# Design review: a minibinder for a hemerythrin-like protein

The target, a hemerythrin-like domain-containing protein from Bacteroidota: MQKDAPAYKGLPTGLEEKAAYASNFYEEDLVTHFAEEEKILKMVVGIQPALDVLIEAIFNEHQELHSLFKLINENPDLAVHLNETGKKLEDHVRKEERELFPMIQESCTEEMMIAIDKSLSAK

The starting minibinder, 68 residues long: QFPPDFLRRQFLPALLPAASARYYLRAGEDVSLEEIARKVRELFYEATDDPVIRRGIEEYFARLAAAQ

Folding the sequences together gives this model.
């Protein structure tokens, strides 16, 4: 079924179209990203206590996001649910960019970073 | 040996679409690609001034614009 929206404005406009977009994006992109990131996090658990706190928060946010995306088709108020899901996703990305990634690199030895690089390249 | 933005660079292909999706999911009026790009740039450029990341972001939105 073709949607009549241009690519630069071909973004979903109705709530049902937004829900379909969100579900597809979750299954096609986010699930894989969470799994790859969690693999890296498991490699670095235990090296620094402040990093461990942040890692636990990231795992919890992944679980929350999994639930939010899976509940899209079961929601009693789709507009509120989609806005909440989007905000949680944005806050999650911001935490990774500003806190998680720099703390991993600051906490890891060069040898650990080589292992991380090898893991990312193997996929 | 590793640049300070190594992990940011590695995960940028996943995080760019994730940050952009935030604005696709928003209830209300349509958000233009230009406005999405502006908001997404703000998110990443406040975290780092790495030229590889900046180029990746600009290339991403250039590809989206060309696909119209």
């Amino acid at each position: 079924m073709q949607k009549d929206a241009p690519a630069y404005k071909g973004l979903p406009t109705g709530l049902e179209e937004k829900a379909a977009y969100a579900s597809n994006f979750y299954e096609e992109d986010l699930v894989t990203h969470f799994a790859e990131e969690e693999k890296i996090l498991k490699m670095v658990v235990g090296i620094q206590p402040a990093l461990d706190v942040l890692i636990e928060a990231i795992f919890n946010e992944h679980q929350e996001l999994h639930s939010l995306f899976k509940l899209i088709n079961e929601n009693p108020d789709l507009a509120v649910h989609l806005n909440e899901t989007g905000k949680k996703l944005e806050d999650h990305v911001r935490k990774e960019e500003r806190e998680l990634f720099p703390m991993i690199q600051e906490s890891c030895t060069e040898e650990m970073m080589i292992a991380i690089d090898k893991s990312l390249s193997a996929k | 040996q590793f640049p300070p933005d190594f992990l940011r660079r590695q995960f940028l292909p996943a995080l760019l679409p994730a940050a952009s999706a935030r604005y696709y999911l928003r209830a209300g009026e349509d958000v233009s690609l230009e406005e999405i790009a502006r908001k997404v740039r703000e998110l990443f450029y406040e975290a780092t001034d790495d030229p590889v990341i900046r180029r990746g972001i600009e290339e991403y939105f250039a590809r989206l614009a060309a696909a119209q």

The site is mostly helical. The start of the binder's first helix sits against target Phe101, Gln105, Met113 and Asp117. Its middle passes target His33 and Glu97, and its far end reaches target Tyr21, Ala22, Leu82 and Glu90. The binder's second helix touches target Leu11, Glu97 and Arg98.

All structures and outcomes here are computed predictions, untested by experiment. Each variant is made from, and compared with, the working design, meaning the best one so far.

## The first helix and the loop after it

L25K replaces a leucine at the far end of the binder's first helix, where it rests against target Ala22 and Leu82. The variant is predicted to bind far worse, and Leu25 stays. The binder can no longer be placed reliably on the target, so the lysine's contacts are unknown. A likely cause is the cost of burying a charge among nonpolar side chains.

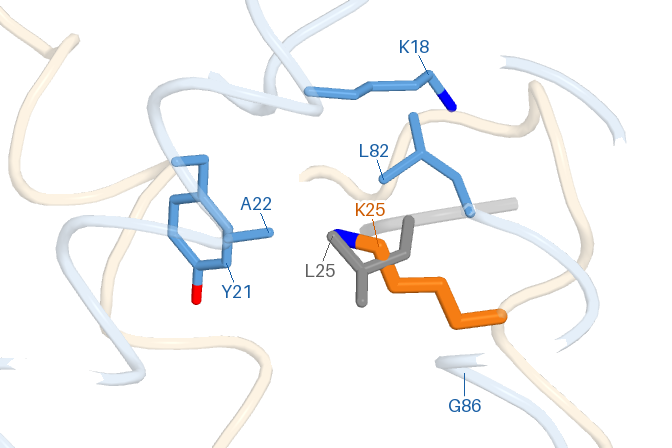
L25K, with the variant laid onto the earlier pose, showing the old side chain in gray, the new one in orange, and target residues including Ala22 and Leu82 in blue. Each close-up shows one of several predicted models, with close polar atoms joined by dashes; the text follows the consensus of the predictions, so the two can differ.

At the other end of that helix, L7I changes a leucine that touches target Phe101, Ile104 and Gln105 and has a backbone hydrogen bond to Gln105. Predicted affinity is about the same, and the replacement is not kept. Isoleucine preserves these interactions and also reaches target Met113, suggesting that this patch accepts either branching pattern.

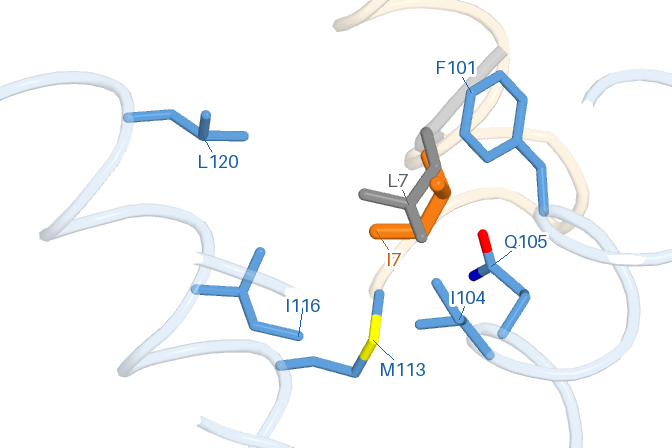
L7I beside target Phe101, Ile104, Gln105 and Met113.

F6K replaces the neighboring binder phenylalanine, which lies against target Met113 and Asp117 and also bonds to Gln105 through its backbone. Predicted binding is weaker, so Phe6 remains. Lysine forms a salt bridge with Asp117, but the Met113 contact goes, and binder positions 6 and 7 lose their bonds to Gln105. The charge pair apparently cannot make up for the ring's packing.

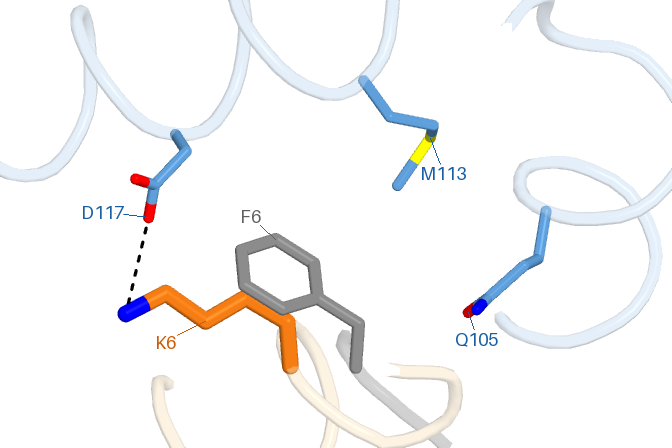
F6K with target Gln105, Met113 and Asp117.

Y23N shortens a first-helix tyrosine that hydrogen bonds to target Glu90. The replacement is predicted to destabilize the complex and is dropped. Asparagine makes no lasting contact with the target. Its amide can donate a hydrogen bond, but probably sits too close to the binder backbone to reach the carboxylate.

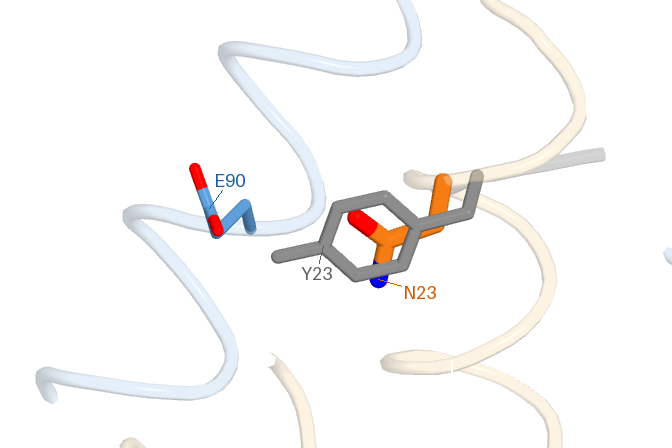
Y23N and target Glu90.

In the loop after the first helix, R26Y replaces an arginine whose backbone hydrogen bonds to target Lys18. Predicted binding is essentially unchanged, and the working design stays as it is. Tyrosine keeps the bond, as expected of a main-chain interaction, and adds a contact with target Asn83 that seems to be worth little.

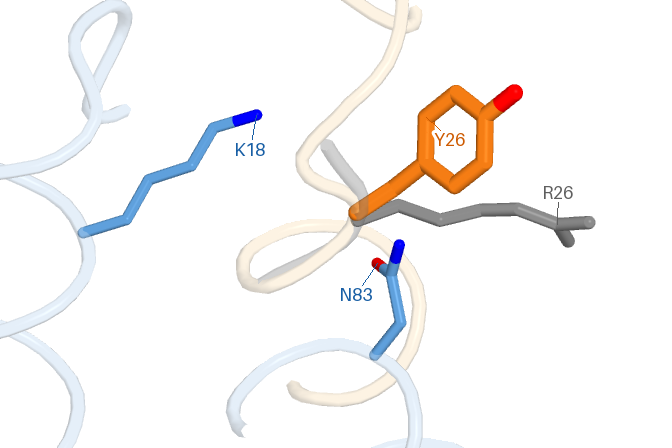
R26Y near target Lys18 and Asn83.

F6N puts a small, neutral amide in place of the binder ring that covers target Met113 and Asp117. Predicted affinity falls, and the variant is set aside. Asparagine only grazes target Gln105 and Asp117, although binder Gln10 gains a hydrogen bond to Asp117. Taken with F6K, this points to loss of the large nonpolar surface as the shared problem.

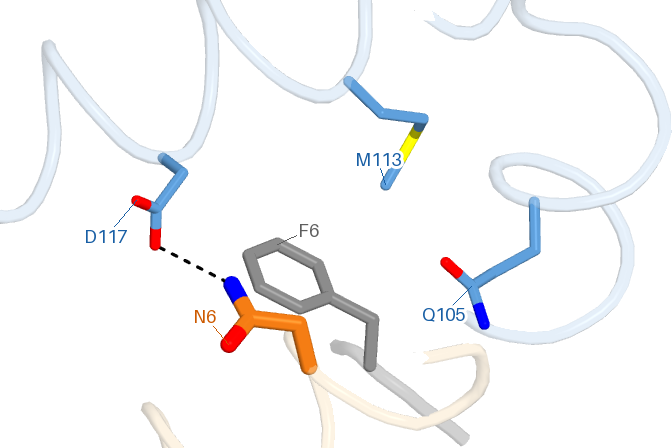
F6N beside target Gln105, Met113 and Asp117.

F11Q replaces a first-helix phenylalanine surrounded by target His33, Glu36, Glu37, Phe101 and Leu120. The variant is predicted to bind about as well and is not carried forward. Glutamine still touches Phe101 and forms a hydrogen bond to His33. In this partly polar setting, that bond may offset the lost packing.

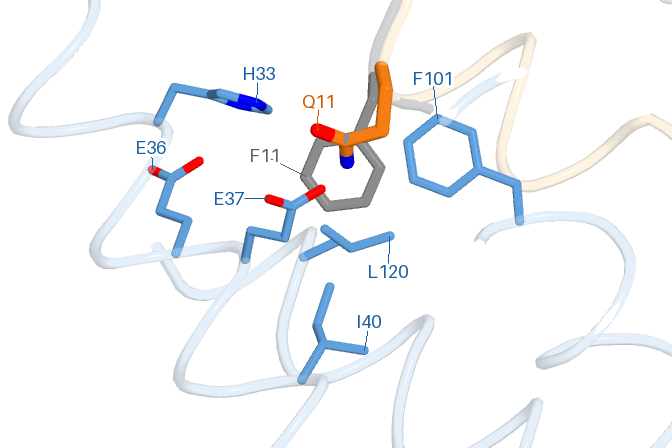
F11Q among target His33, Glu36, Glu37, Phe101 and Leu120.

L7V trims the binder leucine that meets target Phe101, Ile104 and Gln105. Predicted affinity holds steady, and Leu7 stays. Valine loses Ile104 and picks up target Met113, while keeping Phe101 and the backbone bond to Gln105. As with isoleucine, the exact shape of the aliphatic side chain appears to matter little.

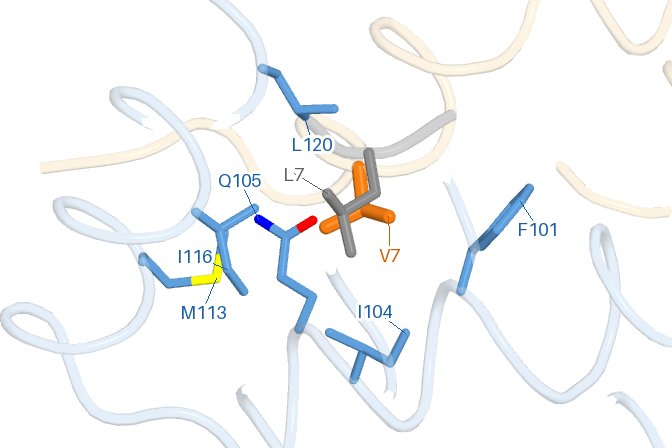
L7V with target Phe101, Ile104, Gln105 and Met113.

R26Q exchanges the binder's loop arginine, linked by its backbone to target Lys18, for a neutral amide. The variant is predicted to bind better and becomes the working design. The backbone bond persists, and binder Ala21 now touches target Tyr21. Removing a positive charge near Lys18 cannot be the whole reason, since tyrosine does that too without benefit. The helix end may settle differently, but the contacts do not clearly explain the gain.

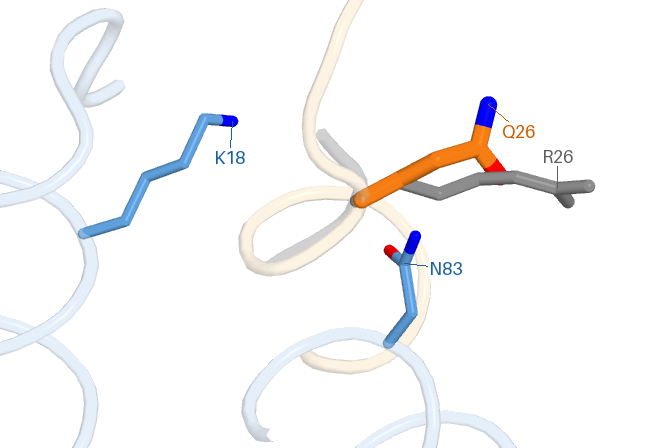
R26Q near target Lys18 and Asn83.

## Along the face of the first helix

Y23F removes only the hydroxyl from the binder tyrosine that hydrogen bonds to target Glu90. Predicted binding is weaker, and Tyr23 is retained. Phenylalanine merely brushes Glu90, and contacts lapse between binder Leu25 and target Leu82 and between binder Leu43 and target Arg94. Asparagine offers a donor without the reach and phenylalanine a ring without the donor, so this position probably needs both.

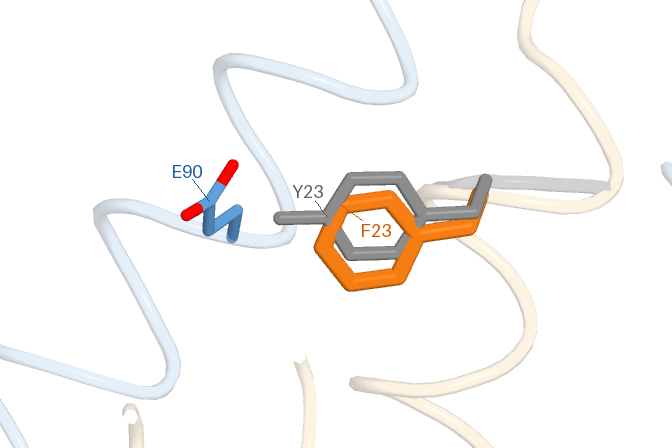
Y23F and target Glu90.

Q10R lengthens a first-helix glutamine that touches target Leu120 and gives it a positive charge. Predicted affinity hardly moves, so Gln10 stays. Arginine keeps that contact, hydrogen bonds to the Leu120 backbone and forms a salt bridge with target Glu36. The cost of ordering a flexible side chain and stripping away its water may cancel these gains.

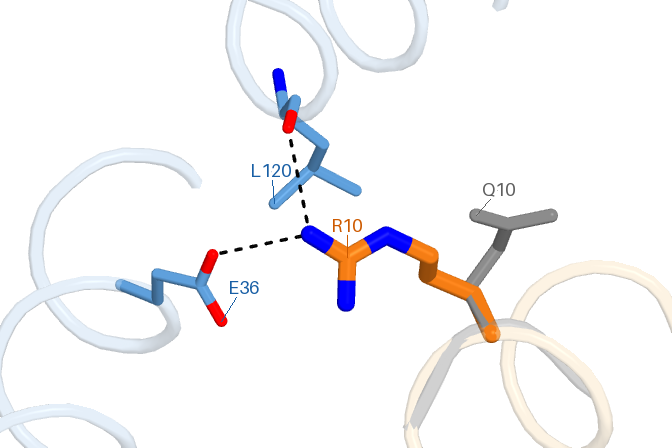
Q10R with target Glu36 and Leu120.

L15Q puts an amide in the middle of the first helix, where leucine touches target His33, Val93, Glu97 and Phe101. The replacement is predicted to stabilize the complex, and the working design becomes R26Q+L15Q. Glutamine stays against His33, Val93 and Phe101 while hydrogen bonding to target His33, Glu96 and Glu97. It likely satisfies polar groups that leucine cannot bond with, at little cost in packing.

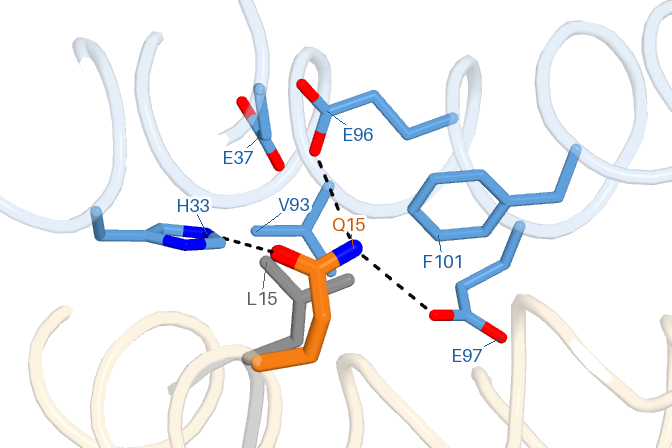
L15Q among target His33, Val93, Glu96, Glu97 and Phe101.

## Both helices and their connecting loop

In the binder's second helix, I36A cuts back an isoleucine that leans on Leu11 in a target loop. The variant is predicted to bind worse and is discarded. Alanine has no persistent target contact. Some packing appears elsewhere, but binder Arg8 loses its bond to the backbone of target Glu97 and its contacts with target Phe101 and Pro102. The isoleucine may therefore help position the binder as a whole.

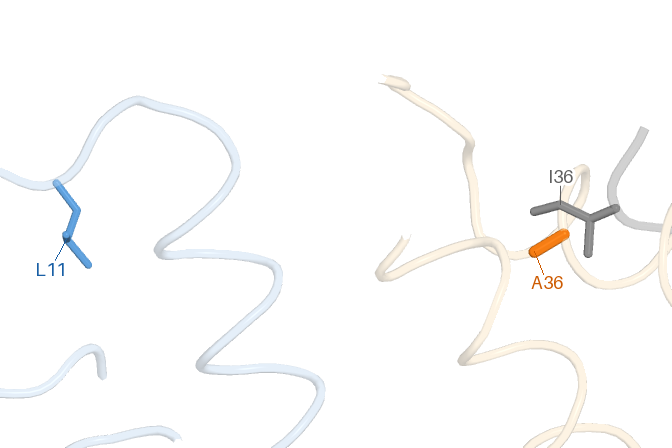
I36A and target Leu11.

Q10R is tried again, now alongside binder Gln15, replacing the glutamine that rests on target Leu120. Predicted binding is again about level, and the replacement is left out. Arginine touches Leu120 and bonds to its backbone, this time without the salt bridge to target Glu36. Extra polar contacts from this position seem to add little in either background.

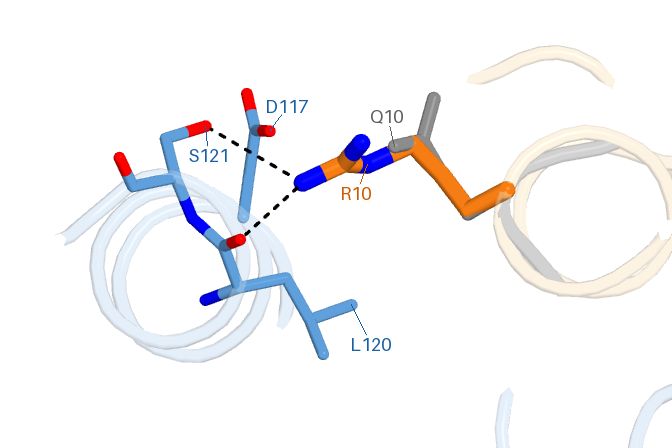
Q10R near target Asp117, Leu120 and Ser121.

F6W enlarges the binder ring that lies on target Met113 and Asp117. The variant is predicted to bind about equally well, and Phe6 stays. Tryptophan preserves those contacts and the backbone bond to target Gln105, and extends to target Leu120. Set beside lysine and asparagine, it suggests that a broad nonpolar face matters here, while further bulk brings no advantage.

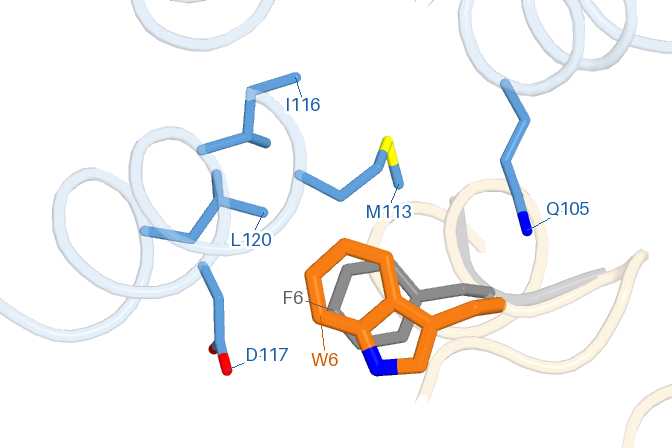
F6W with target Gln105, Met113, Asp117 and Leu120.

F44A removes a second-helix ring that sits against target Glu97. Predicted affinity falls sharply, and Phe44 is kept. Alanine makes no sustained contact with the target. Binder Arg8 loses its salt bridge and hydrogen bond with Glu97, binder Pro4 loses its backbone bond to target Gln105, and binder Arg22 comes close to the like charge of target Arg94. Such scattered changes suggest a shifted pose, perhaps because the ring also braces the binder's helices.

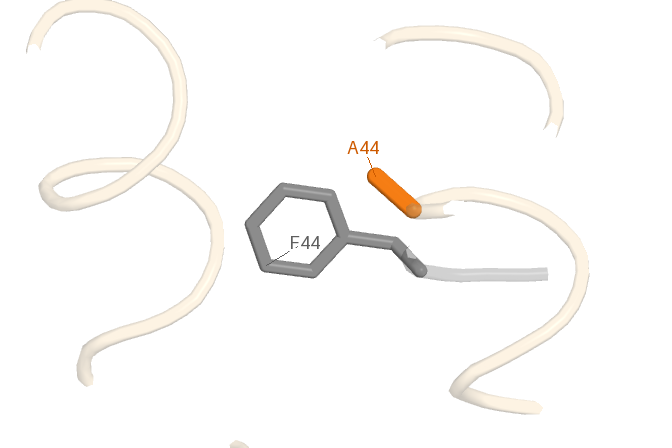
F44A, with the old binder laid onto the new pose and no target residue close enough to draw.

A14G removes the methyl group of a first-helix alanine that touches target His33. Predicted affinity shows no clear change, and Ala14 remains. Glycine has only a glancing contact with His33, while binder Phe11 gains contacts with target His33 and Ile40. That adjustment may compensate for the missing methyl, although glycine generally makes helices less stable.

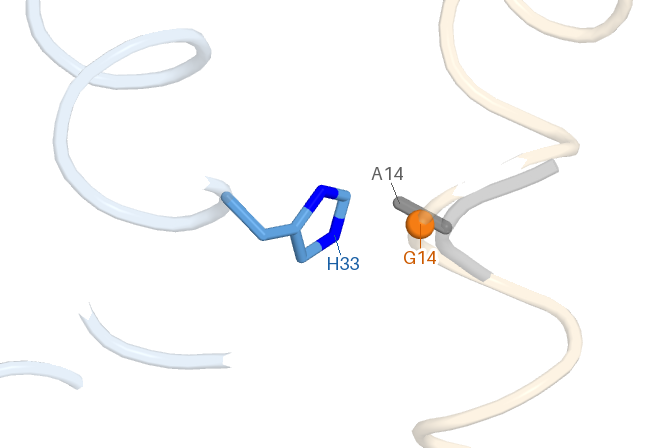
A14G beside target His33.

E29G replaces a glutamate in the binder's connecting loop that has no regular contact with the target. Predicted binding stays much the same, and the replacement is not adopted. Glycine does not engage the target either, which fits a position outside the interface that tolerates flexibility.

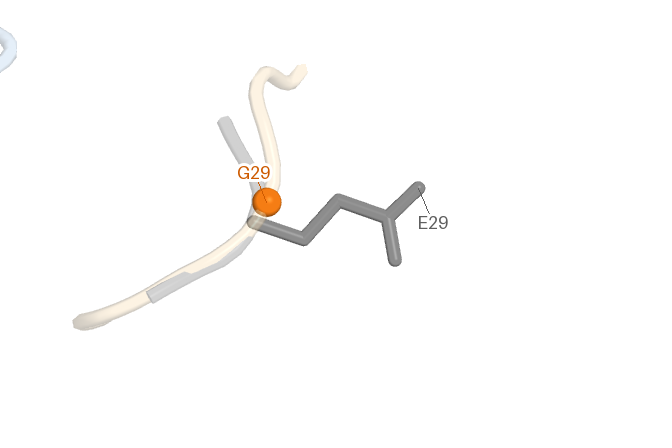
E29G, with no target residue near enough to be shown.

## The whole interface

The best design is R26Q+L15Q. It is predicted to bind far better than the starting minibinder, and its interface is modelled with confidence.

Its sequence: QFPPDFLRRQFLPAQLPAASARYYLQAGEDVSLEEIARKVRELFYEATDDPVIRRGIEEYFARLAAAQ

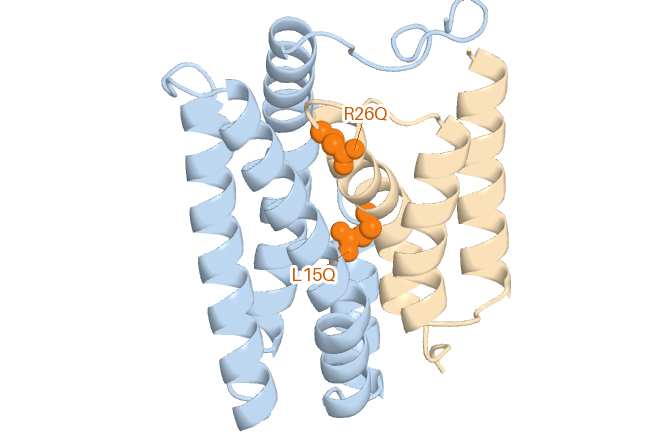
The final complex, with the target in pale blue, the binder in pale orange and the side chains changed by R26Q+L15Q as orange spheres.

The predictions favor a binder with nonpolar anchors at both ends of its first helix and support from its second. Binder Leu25, against target Ala22 and Leu82, and binder Phe44, against target Glu97, show the largest predicted losses when replaced, though each is tested with only one alternative. Binder position 6 favors an aromatic ring over target Met113, and position 36 a side chain large enough to reach target Leu11.

Polar groups are favored at particular places: glutamine at binder position 15 for target His33, Glu96 and Glu97, and tyrosine at position 23 for target Glu90. Glutamine is also preferred at binder position 26, for less certain reasons. There is latitude at binder position 7 among leucine, isoleucine and valine, and the replacements tried at 10, 11, 14 and 29 are roughly neutral.

The predictions argue against lysine at binder position 25, lysine or asparagine at 6, alanine at 36 or 44, and loss of the hydroxyl at 23. They also give no reason to pursue a salt bridge for its own sake, since the new ones from binder positions 6 and 10 bring no rise in predicted affinity.